User: How can a binder cover an exposed patch of aromatic and methionine side chains while also accommodating the charged residues around it? That is the problem posed by this site on an mRNA interferase from Paenibacillus, and the binder is a nanobody.

Target sequence: MLTAQDTQYRRYDIWFAELSNSSNGSVQKGRRPVLIIQNDIGNRYSPTVQVASVTTAKKKGMPTHVNLDATECGLRTDSIAMMEQVSTISKDQLMWRIGSVPEEYVPMLDRAGMIQFGYVNAW

Starting nanobody: EVQLVESGGGLVQPGGSLTLSCAASGFTISLYYLAWYRQAPGKKRELVAFINEEGDTRYMDSVKGRFTISRDNAKNSVYLQMNSLRAEDTAVYYCAAYSETGDDESWGQGTLVTVSS

Backbone model:
């Protein structure tokens, strides 16, 4: 059984991350918010974490996008979680938690993820 | 008009100390995350220390306990106190500032730190 002390990284927490993660040493790839989408067993035991990109850029409504209200999610700016923009990064690239989603967002994020990976069709 | 200017680099003996300073102009650092990066010849640029707007800090493992990042919002400046310097700390050190959103990012020109062996 996982305990709160063992789970620094939680699914659907929002972290500031270093995405210029390669041997190329480029800092131009940026530092930006990401949403943890990995299950909490992976979050506890894996050296890597799967994340979705978070952006403030205006986007056309896609079924894989979930709007994140700044105040409700602990962000400075209203944002969009892009559940189609998935990557695997090292936990070392997660710098600190900047926010989390309220429980009411979980069904929307779950659905967007299921759409992205083909479990549900809503395109 | 947005500028970060590092200073305080130089030559120092192993075991010595050095304080790097970074002065910002054209923007107010109080709303920004601040960092020091370093790059040795032939190596990738790496994050050394990071401080958010609330003063929370993160350090790379090899400098933990030896280096301290701090910010002074009144002087619009960020600092890196480097103690117990080692030859492997030799690098060009860069100051960086970026917004929580990742949309705004600024870098200084770098300051050379040489730890003589």
């Amino acid at each position: 059984m996982l305990t709160a002390q063992d789970t620094q990284y939680r699914r659907y927490d929002i972290w500031f991350a270093e995405l210029s993660n390669s041997s190329n040493g480029s800092v131009q790839k940026g530092r930006r918010p990401v949403l943890i989408i990995q299950n909490d067993i992976g979050n506890r035991y894996s050296p890597t974490v799967q994340v979705a990109s978070v952006t403030t850029a205006k986007k056309k409504g896609m079924p894989t996008h979930v709007n994140l209200d700044a105040t409700e999610c602990g962000l400075r700016t209203d944002s969009i979680a892009m559940m189609e923009q998935v990557s695997t990064i090292s936990k070392d690239q997660l710098m600190w938690r900047i926010g989390s989603v309220p429980e009411e967002y979980v069904p929307m994020l779950d659905r967007a993820g299921m759409i992205q990976f083909g479990y549900v069709n809503a395109w | 008009e947005v500028q970060l200017v590092e200073s305080g680099g130089g030559l120092v003996q192993p075991g010595g100390s050095l304080t790097l300073s970074c002065a910002a102009s054209g923007f107010t650092i109080s709303l920004y995350y601040l960092a020091w990066y370093r790059q040795a010849p032939g190596k990738k640029r790496e994050l050394v220390a990071f401080i958010n707007e609330e003063g929370d800090t993160r350090y790379m493992d090899s400098v933990k306990g030896r280096f301290t990042i701090s910010r002074d919002n009144a002087k619009n400046s960020v600092y890196l106190q480097m103690n117990s310097l080692r030859a492997e700390d030799t690098a060009v050190y860069y100051c960086a500032a970026y917004s929580e959103t990742g949309d705004d990012e600024s870098w200084g020109q770098g300051t050379l730190v040489t730890v003589s062996s």

Reply: The structures and binding effects here are all model predictions, so experiments could show something different. Numbering is sequential along each chain and follows no antibody scheme.

At the start, binder Tyr33, Phe50 and Tyr98 together cover the target's Phe16, Met95 and Trp96. Around them, binder Glu53, Asp103 and Glu105 form salt bridges with target Arg76, Arg32 and Arg31, respectively. Each variant is compared with the parent sequence, meaning the best design so far.

User: What does changing asparagine 52 to threonine in the binder's CDR2 do?

Reply: It is predicted to boost binding, and Thr52 enters the parent sequence. Both side chains rest against target Trp96. Threonine is less polar and carries a methyl group, which may make it a better neighbour for the indole ring.

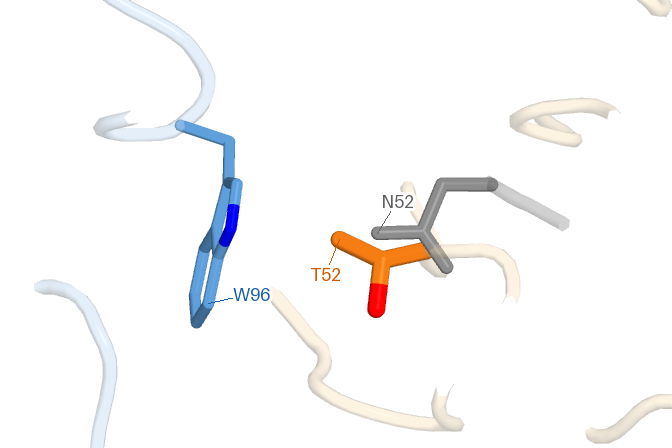
Asparagine 52 to threonine, with the old side chain in gray, the new one in orange and target Trp96 in blue. Only one of the repeated predictions is pictured each time, with dashes for its possible hydrogen bonds; some don't hold up in repeat predictions, and the text doesn't count them.

User: What about tyrosine 33 to phenylalanine, in CDR1?

Reply: Predicted affinity is about the same, so Tyr33 stays. Either ring lies against target Phe16, and phenylalanine also reaches target Ile98. Elsewhere, binder Asp103 gains a salt bridge with target Arg32, while binder Glu100 loses its hydrogen bond to the backbone of target Arg76. The hydroxyl appears dispensable.

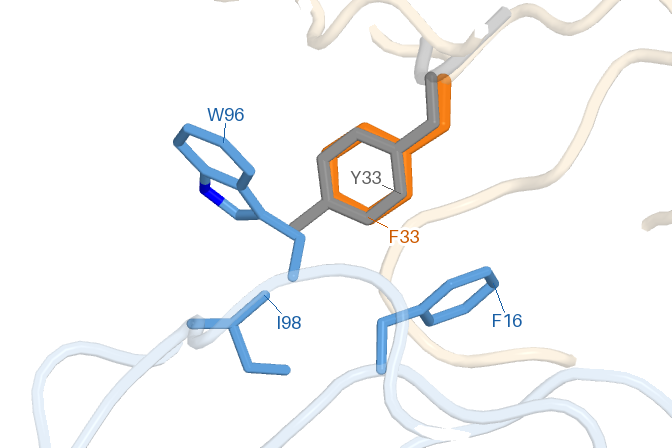
Tyrosine 33 to phenylalanine, with target Phe16, Trp96 and Ile98.

User: And glycine 102 to glutamine, in CDR3?

Reply: Predicted affinity is much lower, and glycine is kept. Gly102 only grazes target Phe16, Arg31, Arg32 and Pro33, yet with glutamine the nanobody cannot be placed reliably. There may be no room for a side chain, or the loop may need glycine's backbone freedom.

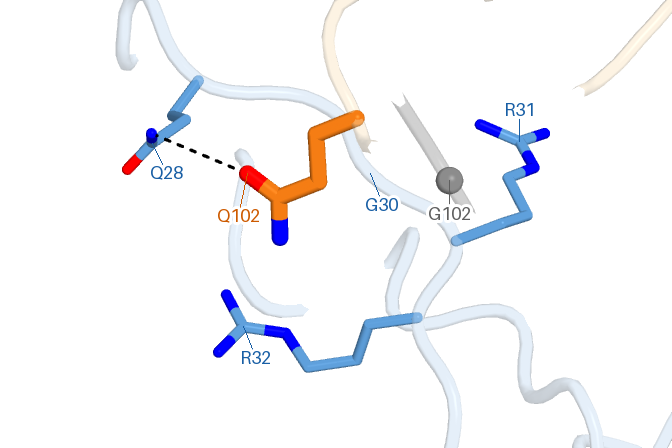
Glycine 102 to glutamine, with target Gln28, Gly30, Arg31 and Arg32.

User: How does aspartate 56 to tyrosine fare in CDR2?

Reply: It leaves predicted affinity essentially unchanged and is not carried forward. Aspartate already touches target Trp96, and the larger aromatic side chain finds no further partner.

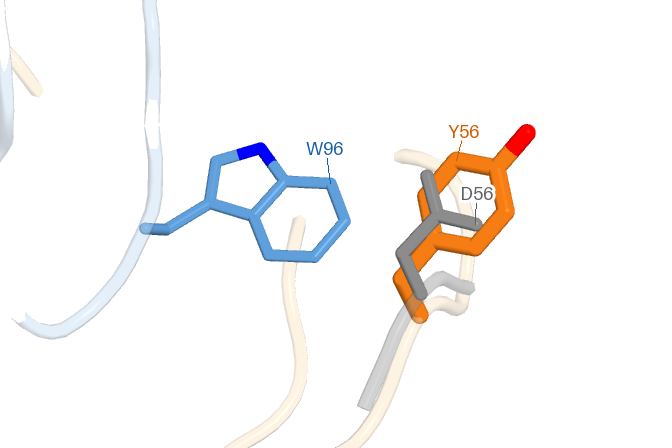
Aspartate 56 to tyrosine, beside target Trp96.

User: Next door, what happens with threonine 57 to isoleucine?

Reply: Predicted binding holds level, and Thr57 remains. Neither residue makes lasting contact with the target, so the added hydrophobic surface probably has nothing to cover.

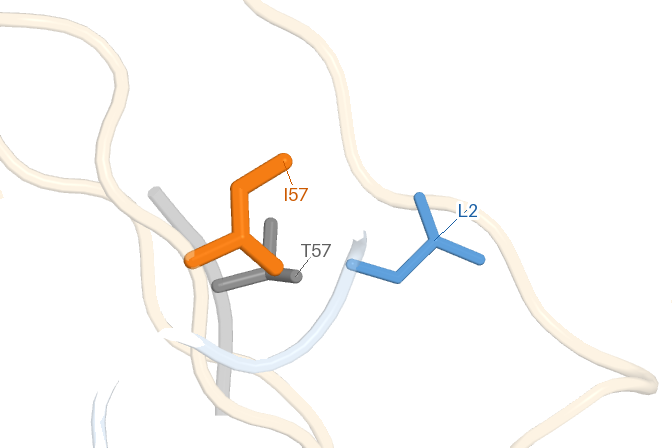
Threonine 57 to isoleucine, with target Leu2.

User: Back in CDR1, what about tyrosine 33 to valine?

Reply: This change is predicted to diminish binding sharply, so it is dropped. Tyrosine leans on target Phe16, whereas the valine variant has no dependable binding geometry. Since phenylalanine is tolerated, the position seems to need the reach or flat face of a ring.

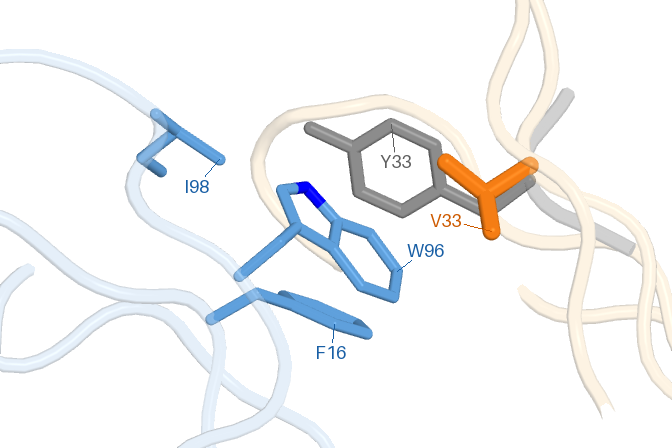
Tyrosine 33 to valine, with target Phe16, Trp96 and Ile98.

User: What does glycine 102 to valine do in CDR3?

Reply: Predicted affinity is far lower, and Gly102 stays. The parent's loop skims the target around Arg31 and Arg32, but no trustworthy complex emerges with valine. Both a polar and a nonpolar replacement fare badly, which suggests a problem of space or backbone shape.

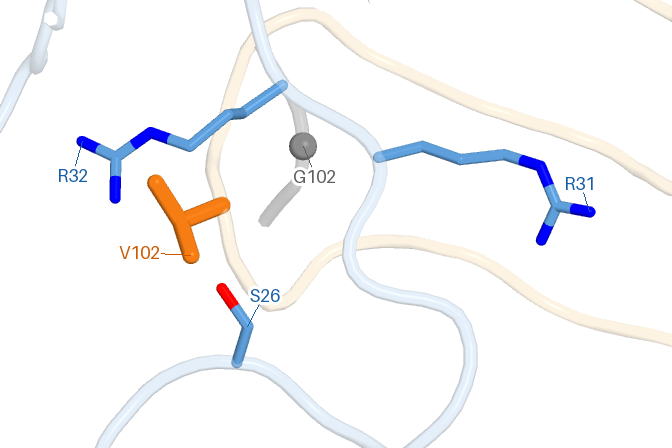
Glycine 102 to valine, with target Ser26, Arg31 and Arg32.

User: And phenylalanine 50 to isoleucine, in CDR2?

Reply: The variant has much lower predicted affinity and is set aside. Phe50 spans target Phe16, Met95 and Trp96, while isoleucine merely brushes Met95. Binder Arg58 gains contact with target Trp96, but that apparently cannot replace a broad ring across the hydrophobic patch.

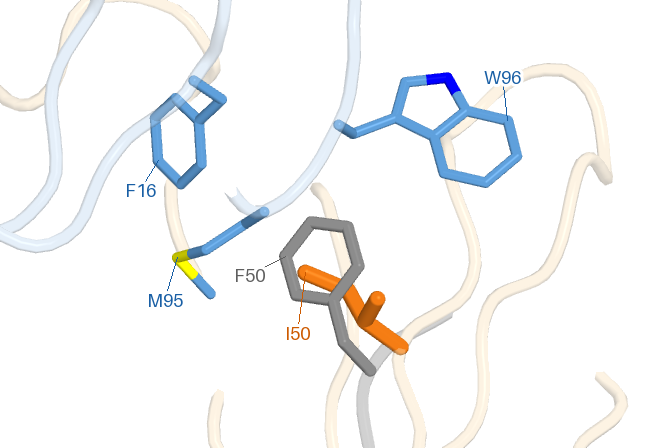
Phenylalanine 50 to isoleucine, with target Phe16, Met95 and Trp96.

User: What about phenylalanine 50 to tyrosine?

Reply: It too is predicted to diminish binding greatly, so Phe50 stays. Tyrosine still meets target Trp96 and hydrogen-bonds to the backbone of Met95, but loses the packing against Phe16 and Met95. Binder Glu100 gains contact with target Leu75, and binder Asp103 a salt bridge with target Arg32. Accommodating the hydroxyl may shift the ring, costing more than the new interactions return.

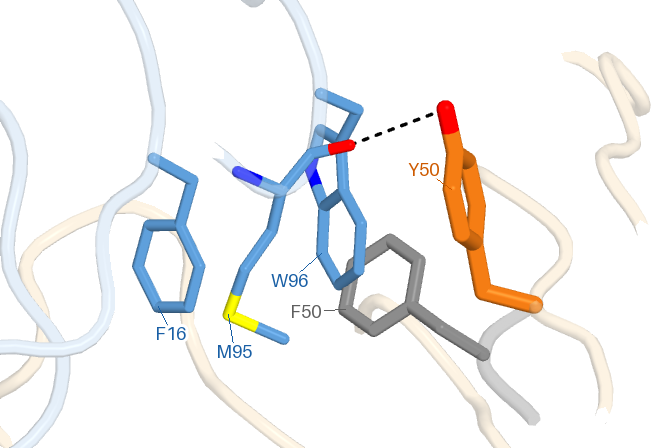
Phenylalanine 50 to tyrosine, with target Phe16, Met95 and Trp96.

User: Suppose arginine 58 to lysine in CDR2 comes with tyrosine 98 to tryptophan and threonine 101 to isoleucine in CDR3?

Reply: Predicted affinity is lower, and none is kept. Arg58 hydrogen-bonds to the target backbone at Leu94, and lysine does so at Leu94 and Met95. Trp98 retains tyrosine's contacts with target Phe16 and Arg31 and adds Met95. Ile101 touches target Thr56, as threonine does. These contacts do not explain the decline, and no single change can be blamed.

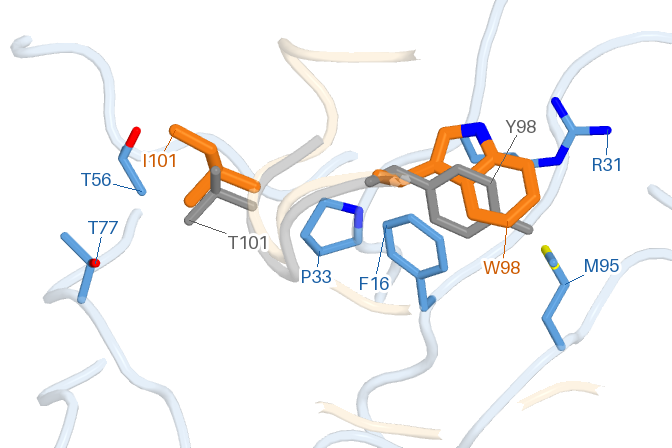
Tyrosine 98 to tryptophan and threonine 101 to isoleucine, with target residues including Phe16, Arg31, Thr56 and Met95.

User: How about tyrosine 98 to phenylalanine, glycine 102 to arginine and glutamate 105 to tyrosine, all in CDR3?

Reply: Together they are predicted to diminish binding severely, and the parent sequence stands. In the parent, Tyr98 lies against target Phe16 and Arg31, and binder Glu105 pairs with that arginine. The variant has no reliable placement. Losing Gly102 is a plausible cause given its other replacements, though the effects cannot be separated.

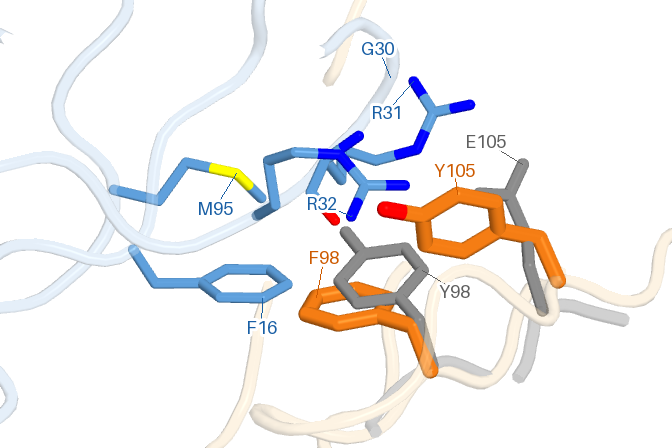
Tyrosine 98 to phenylalanine and glutamate 105 to tyrosine, overlaid on the parent's pose near target Phe16, Arg31, Arg32 and Met95.

User: What does threonine 101 to serine do in that loop?

Reply: Predicted affinity is higher, and Ser101 joins the parent sequence. Threonine sits against target Thr56, whereas serine instead makes a backbone hydrogen bond to target Arg32. Removing the methyl group may let the loop settle into a position that suits this bond.

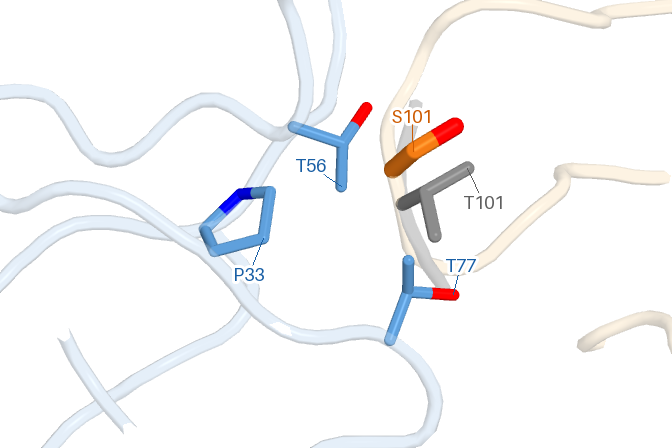
Threonine 101 to serine, with target Pro33, Thr56 and Thr77.

User: Across the CDRs, what comes of tyrosine 33 to phenylalanine, phenylalanine 50 to tyrosine and glutamate 105 to aspartate?

Reply: Predicted affinity is far lower, so the set is discarded. The parent's rings cover the patch around target Phe16 and its Glu105 reaches target Arg31, but the variant's contacts are too uncertain to describe. Tyr50 is unfavorable alone and could account for this, leaving the effect of the shorter acid unknown.

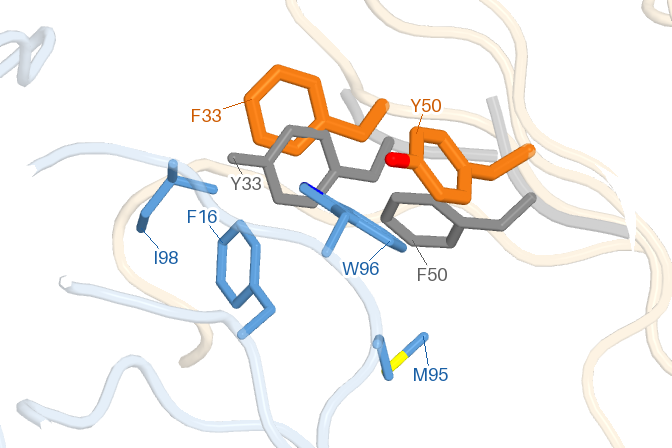
Phenylalanine 50 to tyrosine and tyrosine 33 to phenylalanine, with target Phe16, Met95, Trp96 and Ile98.

User: And tyrosine 33 to leucine, glutamate 53 to serine and glutamate 100 to valine, one in each CDR?

Reply: This combination is predicted to diminish binding steeply and is not adopted. In the parent, Tyr33 meets target Phe16 and binder Glu53 forms a salt bridge with target Arg76. Binder Glu100 hydrogen-bonds to that arginine's backbone and lies along target Leu75, Arg76 and Ile98. No convincing complex is found for the variant. Losing the ring, the acids or both could be responsible.

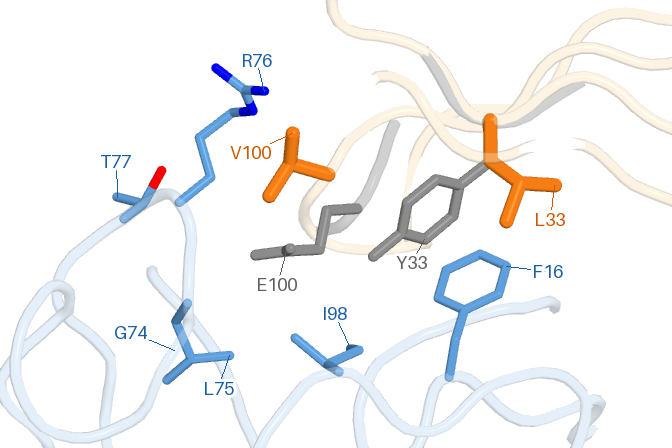
Glutamate 100 to valine and tyrosine 33 to leucine, overlaid on the parent's pose near target Phe16, Leu75, Arg76 and Ile98.

User: What about leucine 31 to isoleucine, aspartate 56 to glycine and tyrosine 98 to phenylalanine, again one in each CDR?

Reply: The set is predicted to boost binding, and all three are carried forward. Ile31 rests against target Arg76, which leucine only grazes, while Gly56 gives up most of aspartate's contact with target Trp96. Phe98 stays against target Phe16 and Arg31 but lacks tyrosine's hydrogen bond to Arg31. In the binder's framework, Tyr37 regains a hydrogen bond to target Glu18 seen in the starting design. Closer packing at Arg76 may help, but the gain cannot be assigned to any one change.

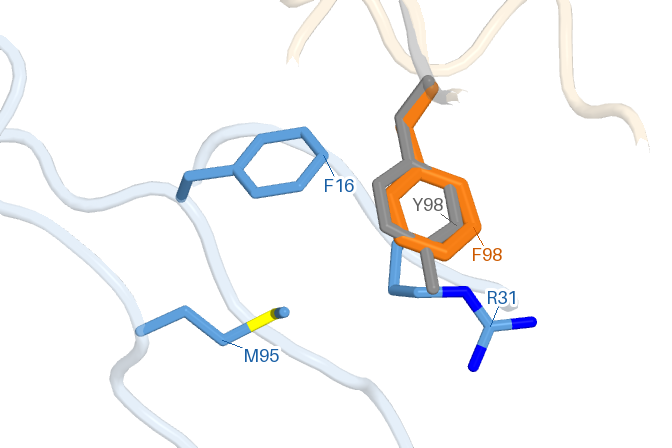
Tyrosine 98 to phenylalanine, with target Phe16, Arg31 and Met95.

User: What happens with glutamate 105 to proline, in CDR3?

Reply: Predicted affinity is much lower, so Glu105 stays. Glutamate forms a salt bridge with target Arg31, and the proline variant cannot be positioned with confidence. Proline both removes the charge and constrains the backbone, and either could matter.

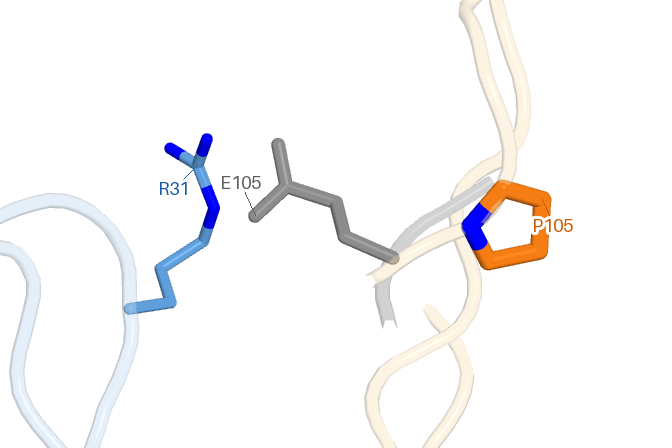
Glutamate 105 to proline, overlaid on the parent's pose beside target Arg31.

User: Which design comes out best overall?

Reply: It combines leucine 31 to isoleucine, asparagine 52 to threonine, aspartate 56 to glycine, tyrosine 98 to phenylalanine and threonine 101 to serine. Its predicted affinity is far higher than the starting nanobody's, and its interface is modelled with confidence.

Final nanobody: EVQLVESGGGLVQPGGSLTLSCAASGFTISIYYLAWYRQAPGKKRELVAFITEEGGTRYMDSVKGRFTISRDNAKNSVYLQMNSLRAEDTAVYYCAAFSESGDDESWGQGTLVTVSS

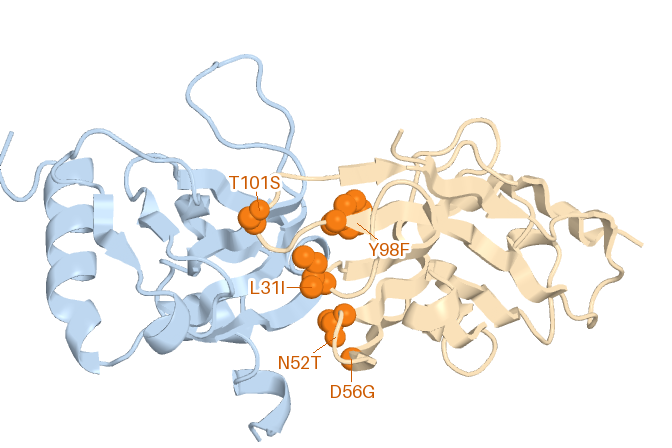
The whole final complex, with the target in pale blue, the binder in pale orange and the side chains that differ from the start as orange spheres.

User: So what does this target want from a binder?

Reply: The predictions favor aromatic rings over the target's Phe16, Met95 and Trp96. Binder position 50 does best with phenylalanine, position 33 accepts tyrosine or phenylalanine, and position 98 holds phenylalanine in the best design. Beside them, threonine is preferred to asparagine at 52, against target Trp96.

Around that core, the favored design meets the target's arginines with acids: Glu53 and Glu100 at Arg76, and Glu105 at Arg31. Binder Ile31 also rests on target Arg76, while binder Arg58, Tyr37 and Asp103 supply hydrogen bonds, though the separate worth of these contacts is untested. In CDR3, the predictions favor small residues at 101 and 102, namely serine and glycine.

They argue against a side chain at 102, valine at 33, isoleucine or tyrosine at 50, and proline at 105. Extra hydrophobic bulk at 56 or 57 brings no predicted gain.